A glutamate on a helix of the ImmA/IrrE family metallo-endopeptidase from Kocuria is the most distinctive residue of this site: four consecutive residues of the starting nanobody touch it. All structures and binding effects described here are computed, and none has been measured.

Target sequence: MYDPWEHAEQLGLSVRYTPSLGTMGLYEHGTIWLLPDMAQRVERCVLAHELSHAVHGDEPTNDRALYARREQRADREAARWLISEGDLRRCAQMTDDMGAWALELDVTGWILTARLQDLEKENAA

Starting nanobody: QWQLVESGGGLVQAGGSLRLSCTASGFTLPILYMGWYRQTAGNEREWVAFIILSRVTFYADSVKGRFTISRDNAKNTVYLQMNSLKPEDTAVYYCATSSGIFSSDYSWGQGTPVTVSS

Backbone model:
Amino acid sequence: MYDPWEHAEQLGLSVRYTPSLGTMGLYEHGTIWLLPDMAQRVERCVLAHELSHAVHGDEPTNDRALYARREQRADREAARWLISEGDLRRCAQMTDDMGAWALELDVTGWILTARLQDLEKENAA
Amino acid sequence: QWQLVESGGGLVQAGGSLRLSCTASGFTLPILYMGWYRQTAGNEREWVAFIILSRVTFYADSVKGRFTISRDNAKNTVYLQMNSLKPEDTAVYYCATSSGIFSSDYSWGQGTPVTVSS
Repeated sequence: MYDPWEHAEQLGLSVRYTPSLGTMGLYEHGTIWLLPDMAQRVERCVLAHELSHAVHGDEPTNDRALYARREQRADREAARWLISEGDLRRCAQMTDDMGAWALELDVTGWILTARLQDLEKENAA
Repeated sequence: QWQLVESGGGLVQAGGSLRLSCTASGFTLPILYMGWYRQTAGNEREWVAFIILSRVTFYADSVKGRFTISRDNAKNTVYLQMNSLKPEDTAVYYCATSSGIFSSDYSWGQGTPVTVSS
């Protein structure tokens, strides 16, 4: 199972917490910043999202279009790391309650939505 | 406010095919989820197949390989192509829709009976 804390360690990244962050997570020059006291499911997803920025060398930017593209990629990539297609098929056999899928997969609803949107695009190809 | 119009049910011999349709109208938001459920007398309604967005599909194990769900987003219509029908598929089939994956705003049709004779 994918572990974003292990992934951060493998990349040699610092993960630090500050209550004054103004967002849930931020990647800047080798450091991932997180808000403290997030639910563990939320922190897991936020860390994976910031790891996508780290892997691609994204630095903070004032370019709105670039920022939006990077955020979309980060959500899509984090969702792919956290949720396999097989995970989705297994959850569907258990229930049609997709809120229960998010709990089963230990992800936020927003990451689950990103995974489904990504799968939609893959199936179009 | 939401209206669902189901069609395509009927009587068919085992091994036969039917195509169910469900058209949704009256929505002010895009329909994210469309699905088919079925119910036999004395039992709870069970899911059969559902489609998220336009191409993300899921099937119950009992129908996988025999049933195909699809949708036409321009017409807000979901289809269920049912092939190799078995007497066990006899049920009232219901269409359901929702505007969100985690929404409790599901809308249901009145159901269309399907009878598969042996």

Numbering is sequential along each chain and follows no antibody scheme. The glutamate is the target's Glu120, which meets the binder's CDR2. Nearby, the target presents a largely hydrophobic surface that includes Met98, Trp101 and Leu116, while its polar Gln93 and Asp96 reach the binder's framework. Each trial is compared with the baseline, the best design so far, which is initially the starting nanobody.

## Trial 1: Ser54Tyr

The binder's Ser54, in CDR2, hydrogen bonds to target Glu120 through both backbone and side chain. With tyrosine there, predicted binding is reduced, and the swap is dropped. The model gives no reliable placement for the variant, but a bulky ring probably cannot put its hydroxyl where serine does.

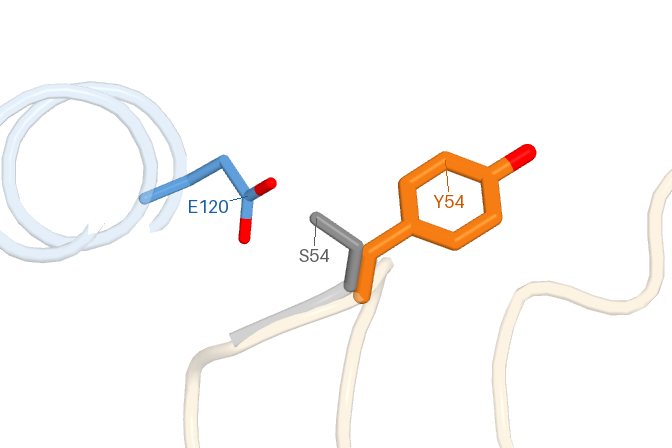
Ser54Tyr beside target Glu120, with the old side chain in gray, the new one in orange and the target in blue. Dashes in these pictures mark polar contacts in a single prediction; the text goes by what most predictions agree on, which may be fewer bonds.

## Trial 2: Val56Leu + Phe58Val

In CDR2, Val56 rests against target Leu119 and Glu120, while Phe58 lies across target Leu88, Arg89, Ala92 and Trp101. The double swap is a far poorer predicted binder, so the baseline stays. Its contacts are uncertain. Both positions remain hydrophobic, which suggests that size or shape matters, though this trial cannot separate the two swaps.

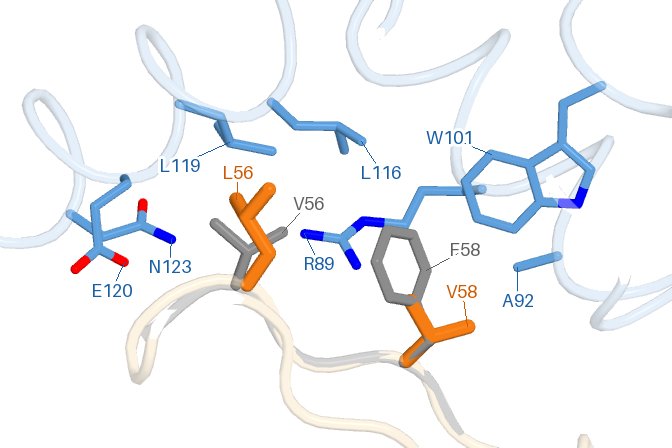
Val56Leu + Phe58Val laid onto the baseline's pose, near target Arg89, Ala92, Trp101, Leu119 and Glu120.

## Trial 3: Ile101Leu

Ile101, in CDR3, touches the target's Met98 and Leu116. Changing it to leucine leaves predicted binding about the same, and the baseline is retained. Leu101 keeps Met98, loses Leu116 and adds a backbone-to-backbone hydrogen bond with target Gly99, while the binder's Phe102 loses target Met98 and Leu112. The gain and the losses may roughly cancel.

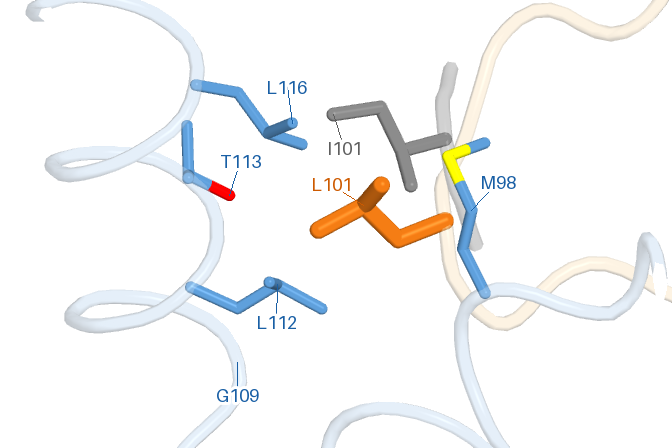
Ile101Leu among target Met98, Leu112 and Leu116.

## Trial 4: Phe58Leu + Tyr59Arg

Phe58 covers the target patch around Ala92 and Trp101, and the backbone of its CDR2 neighbour Tyr59 hydrogen bonds to target Gln93. The modelled interface deteriorates sharply, and neither swap is kept. No dependable pose emerges. Leucine may fill the patch less well than a ring, or arginine may be repelled by target Arg89.

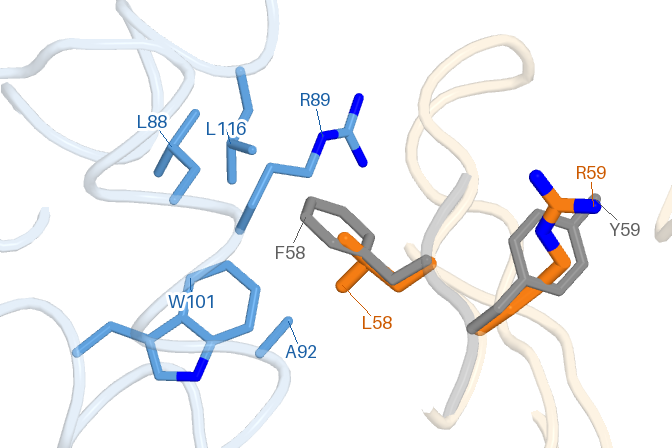
Phe58Leu + Tyr59Arg superimposed on the baseline's pose, with target Leu88, Arg89, Ala92 and Trp101.

## Trial 5: Leu53Thr + Ile101Ser

Leu53 in CDR2 contacts target Gln117 and Glu120, and Ile101 in CDR3 contacts target Met98 and Leu116. By the model, this variant is much less likely to bind, and it is set aside. Its placement is unresolved. Smaller, polar side chains plausibly bury less hydrophobic surface, but each swap's share of the loss is unknown.

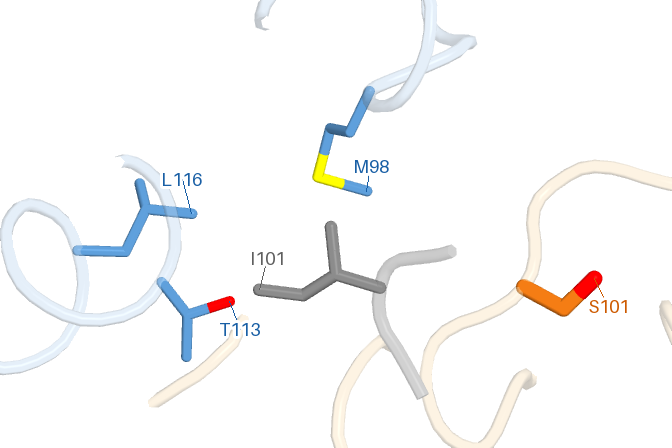
Ile101Ser laid onto the baseline's pose, beside target Met98, Thr113 and Leu116.

## Trial 6: Tyr33Ile + Arg55Leu

Tyr33 in CDR1 leans on target Met98. Arg55 in CDR2 forms a salt bridge with target Glu120, bonds through its backbone to Glu120 and Asn123, and touches both along with Ala124. The pair is predicted to diminish binding greatly and is dropped. The new contacts cannot be trusted, but leucine cannot form a salt bridge, and losing the tyrosine ring may add to the cost.

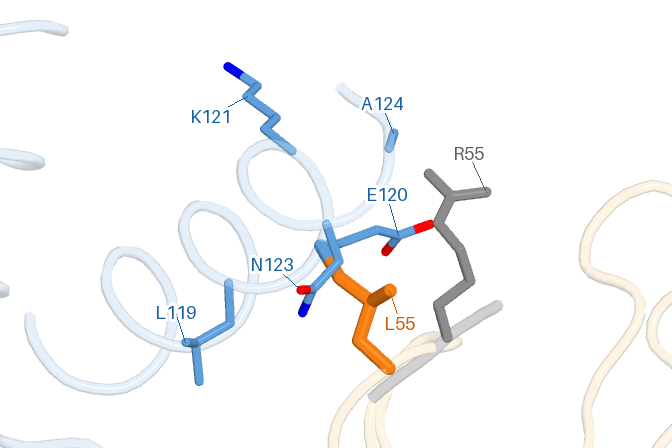
Arg55Leu near target Glu120, Asn123 and Ala124.

## Trial 7: Val56Leu

Val56, which sits against target Leu119 and Glu120, now changes alone. The result is a poorer predicted binder, so valine stays. The model does not settle on a pose; the longer side chain may fit awkwardly against the helix. The loss is smaller than in trial 2, suggesting that Phe58Val did additional harm there.

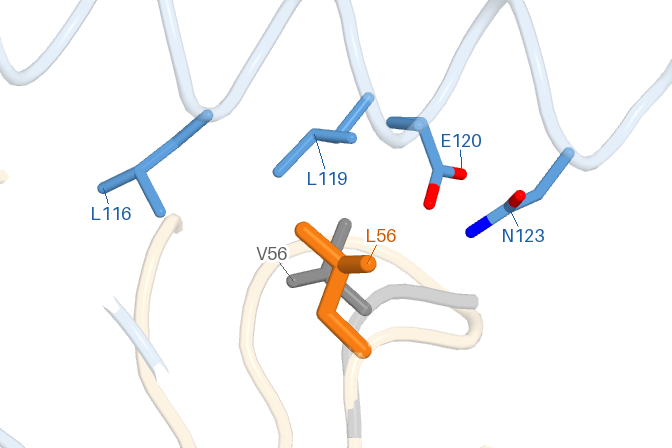
Val56Leu facing target Leu116, Leu119, Glu120 and Asn123.

## Trial 8: Tyr33Phe + Arg55Gln

These swaps remove the hydroxyl from Tyr33, which touches target Met98, and the charge from Arg55, which pairs with target Glu120. Predicted binding is reduced, and the baseline stands. There is no reliable structure to inspect. The setback is milder than in trial 6, perhaps because position 33 keeps its ring or because glutamine can still hydrogen bond.

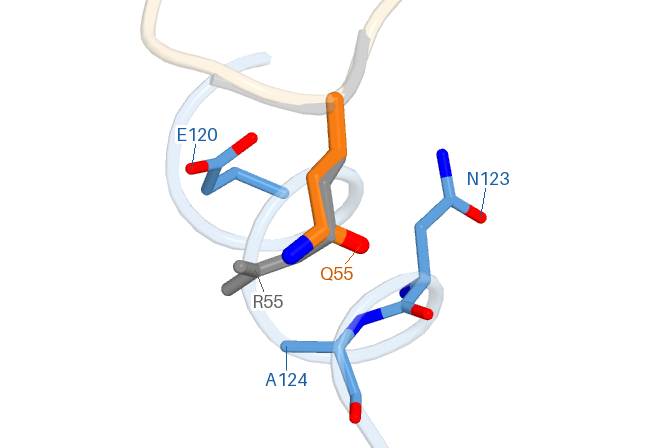
Arg55Gln with target Glu120, Asn123 and Ala124.

## Trial 9: Ser54Arg + Val56Ile

Ser54 hydrogen bonds to target Glu120, and Val56 touches both that glutamate and target Leu119. With arginine and isoleucine in their places, the modelled interface deteriorates severely, and both are discarded. The variant cannot be placed with confidence. Either enlargement could crowd CDR2 where it approaches the helix.

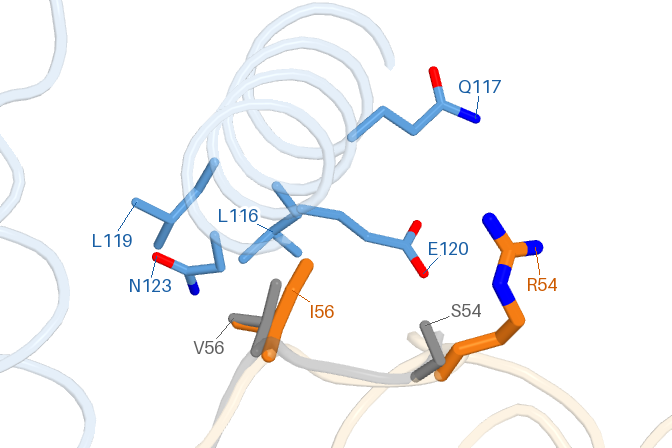
Ser54Arg + Val56Ile near target Gln117, Leu119 and Glu120.

## Trial 10: Ser54Arg

Here the only change is at Ser54, the hydrogen-bond partner of target Glu120. The variant is far less likely to bind, by the model, and is not kept. Arginine alone could therefore account for trial 9, leaving the effect of Val56Ile unknown. The pose is uncertain, but the losses with both tyrosine and arginine suggest that small size matters more here than a complementary charge.

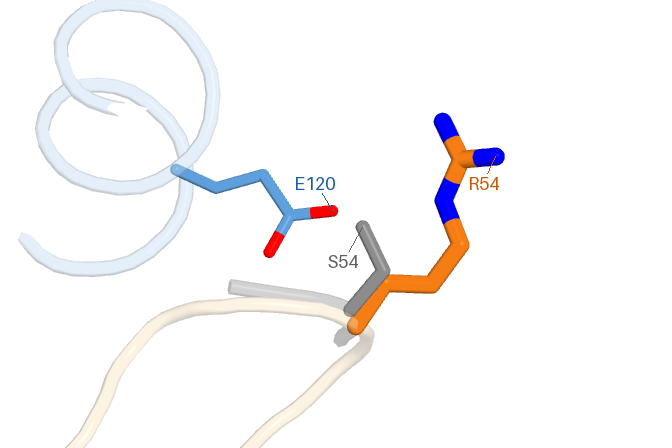
Ser54Arg next to target Glu120.

## Trial 11: Phe102Leu

Phe102 in CDR3 spreads over target Met98, Gly99, Gly109 and Leu112. Predicted binding is essentially unchanged with leucine, and the baseline keeps phenylalanine. Leu102 reaches only Met98 and Gly109, and the binder's Ile101 loses target Leu116. The ring's extra contacts apparently contribute little.

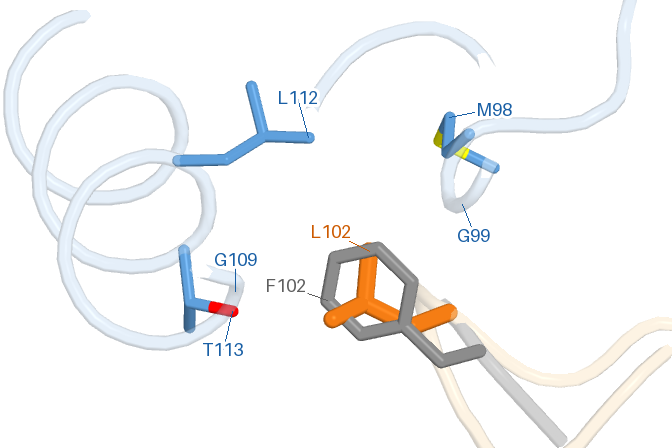
Phe102Leu among target Met98, Gly99, Gly109 and Leu112.

## Trial 12: Arg55Gly

This swap removes the Arg55 side chain, which pairs with target Glu120 and lies along target Asn123 and Ala124. Predicted binding is greatly reduced, so arginine stays. No trustworthy pose results. Glycine probably forfeits both the salt bridge and the packing, and it may also loosen the CDR2 turn.

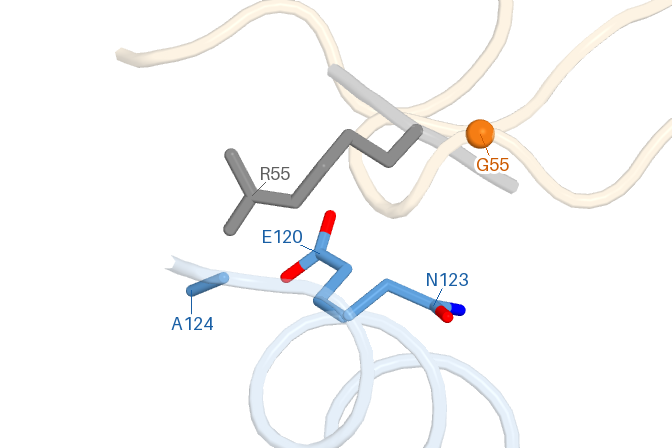
Arg55Gly opposite target Glu120, Asn123 and Ala124.

## Trial 13: Ile101Leu + Tyr106Arg

Both positions lie in CDR3, where Ile101 contacts target Met98 and Leu116 and Tyr106 only grazes target Asp96. The modelled interface improves, and this variant becomes the baseline. Leu101 touches Met98, while Arg106 forms a salt bridge with Asp96 and a hydrogen bond to its backbone. Since Ile101Leu alone made little difference, the gain most likely comes from giving that acidic loop residue a positive partner.

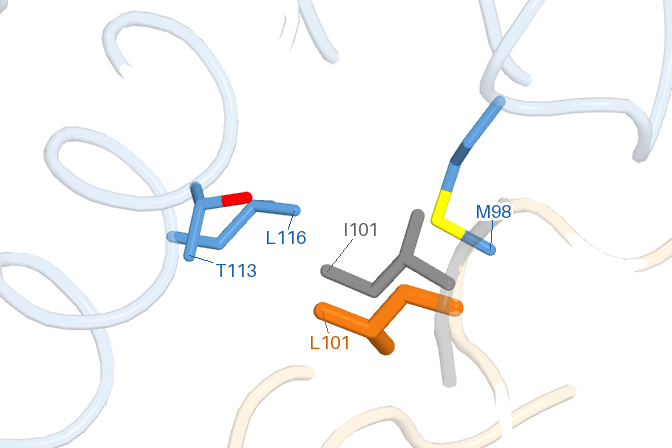
Ile101Leu alongside target Met98, Thr113 and Leu116.

## Trial 14: Leu53His

Leu53 lies against the target's Gln117 and Glu120. Histidine is predicted to diminish binding and is not carried forward. His53 still touches Glu120 and now hydrogen bonds to Gln117. Elsewhere, binder Phe50 gains contact with target Met98, but binder Arg106 loses its bond to the Asp96 backbone. The new polar contact may not repay that loss and the loss of leucine's packing.

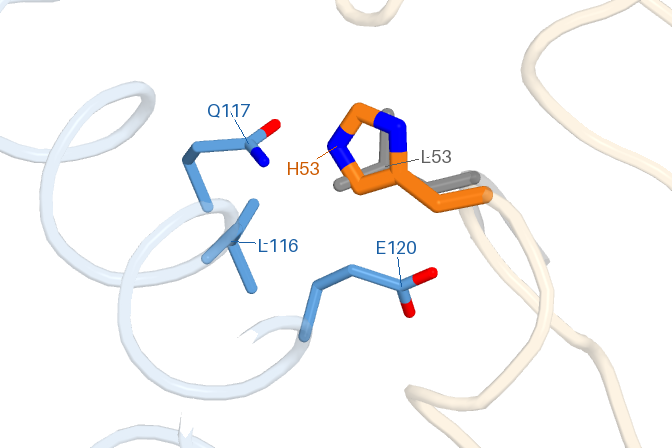
Leu53His beside target Leu116, Gln117 and Glu120.

## Trial 15: Phe50Met

Phe50, at the start of CDR2, contacts target Asp96 and Trp101. The methionine variant is a better predicted binder and takes over as the baseline. Met50 keeps both partners, binder Trp47 gains Asp96, and binder Ile52 gains Trp101, although binder Phe102 loses target Met98, Gly109 and Leu112. A flexible, slimmer side chain may let its neighbours settle closer to the target.

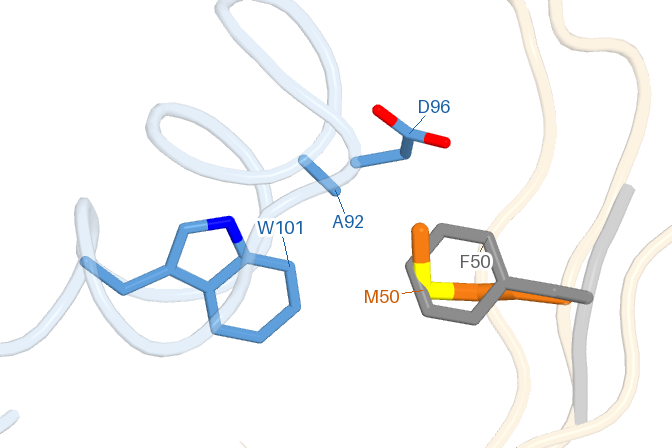
Phe50Met with target Ala92, Asp96 and Trp101.

## Trial 16: Val56Leu

On the current baseline, Val56 still touches target Leu119 and Glu120. With leucine, the modelled interface deteriorates, as in trial 7, and valine is retained. Leu56 contacts target Leu116 and Leu119 but leaves Glu120. Binder Thr57 gains a backbone hydrogen bond to target Arg89, while binder Arg55 loses one to target Asn123. The extra bulk seems to shift CDR2 along the helix.

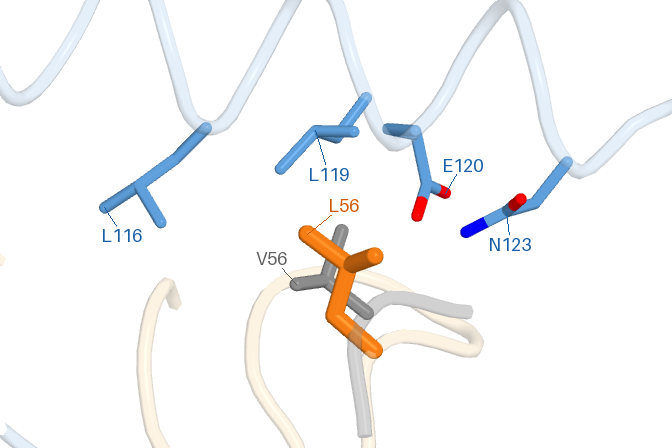
Val56Leu near target Leu116, Leu119, Glu120 and Asn123.

## Trial 17: Phe58Gln

The ring of Phe58 sits on target Leu88, Arg89, Ala92 and Trp101. Glutamine gives a far poorer predicted binder, and the baseline holds. The model offers no dependable contacts, but a polar amide probably suits this mostly nonpolar patch badly. The large losses in the pairs containing valine or leucine here are also consistent with a preference for the ring.

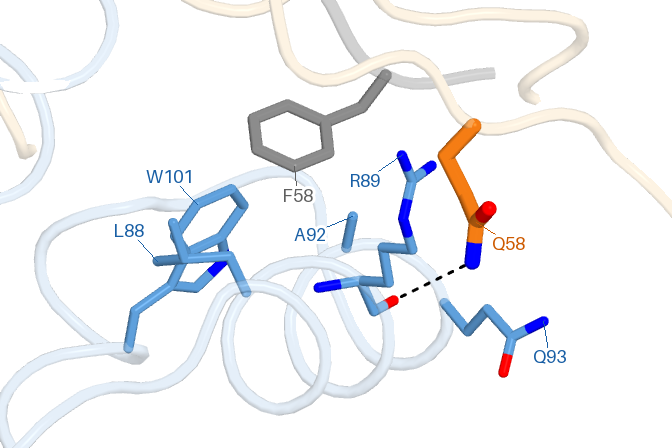
Phe58Gln amid target Leu88, Arg89, Ala92 and Trp101.

## Trial 18: Leu32Ile

Leu32 in CDR1 makes only glancing contact with target Met98. Isoleucine is predicted to boost binding and joins the baseline. Ile32 itself has no consistent target contact. The binder's Phe58 gains target Leu116, its Asp61 packs against target Gln93, and its Lys64 approaches the like-charged target Arg89. Meanwhile, binder Tyr33, Trp47 and Ile52 lose target Met98, Asp96 and Trp101, respectively. These mixed changes do not explain the improvement.

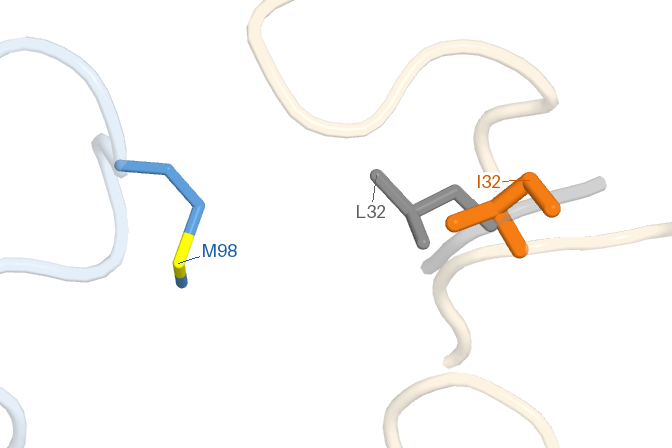
Leu32Ile shown with target Met98.

## The resulting design

The best design overall carries Leu32Ile + Phe50Met + Ile101Leu + Tyr106Arg and is a far better predicted binder than the start. Its interface is modelled with confidence. In that model, Leu101 touches target Leu116 and Phe102 touches target Met98, Gly109 and Leu112, so these CDR3 contacts appear to come and go between variants.

Final nanobody: QWQLVESGGGLVQAGGSLRLSCTASGFTLPIIYMGWYRQTAGNEREWVAMIILSRVTFYADSVKGRFTISRDNAKNTVYLQMNSLKPEDTAVYYCATSSGLFSSDRSWGQGTPVTVSS

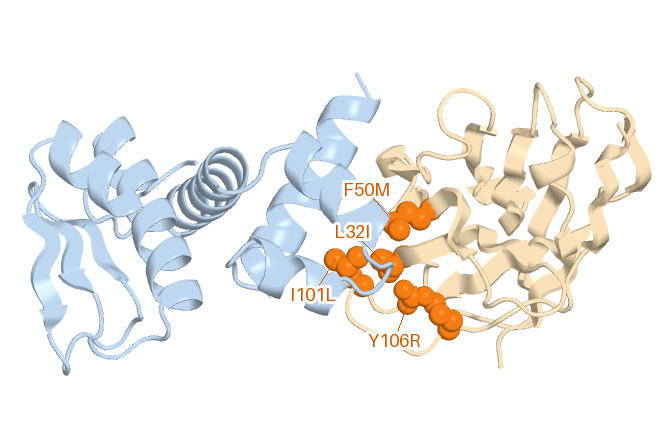
The whole final complex, with the target in pale blue, the binder in pale orange and the side chains that differ from the start as orange spheres.

## What this target wants

The predictions favor a binder whose CDR2 fits closely around target Glu120, with hydrophobic leucine at 53, small hydrogen-bonding serine at 54, positively charged arginine at 55 and compact valine at 56. They also favor an aromatic ring at binder position 58, over the target's Leu88, Arg89, Ala92 and Trp101.

Around target Asp96, the preferred binder residues are arginine at 106 for a salt bridge and flexible methionine at 50. Binder Tyr37, Trp47 and Ile52 also line the interface, but they were never varied. Positions 101 and 102, near target Met98, each tolerate leucine, and isoleucine is favored at 32 for unclear reasons.

The predictions argue against bulky side chains at 54, leucine at 56, histidine at 53, removing the arginine at 55 and replacing the ring at 58. A charge opposite to the target's seems to help only where the side chain fits: arginine is favored at 55 and 106, yet it greatly reduces predicted binding at 54.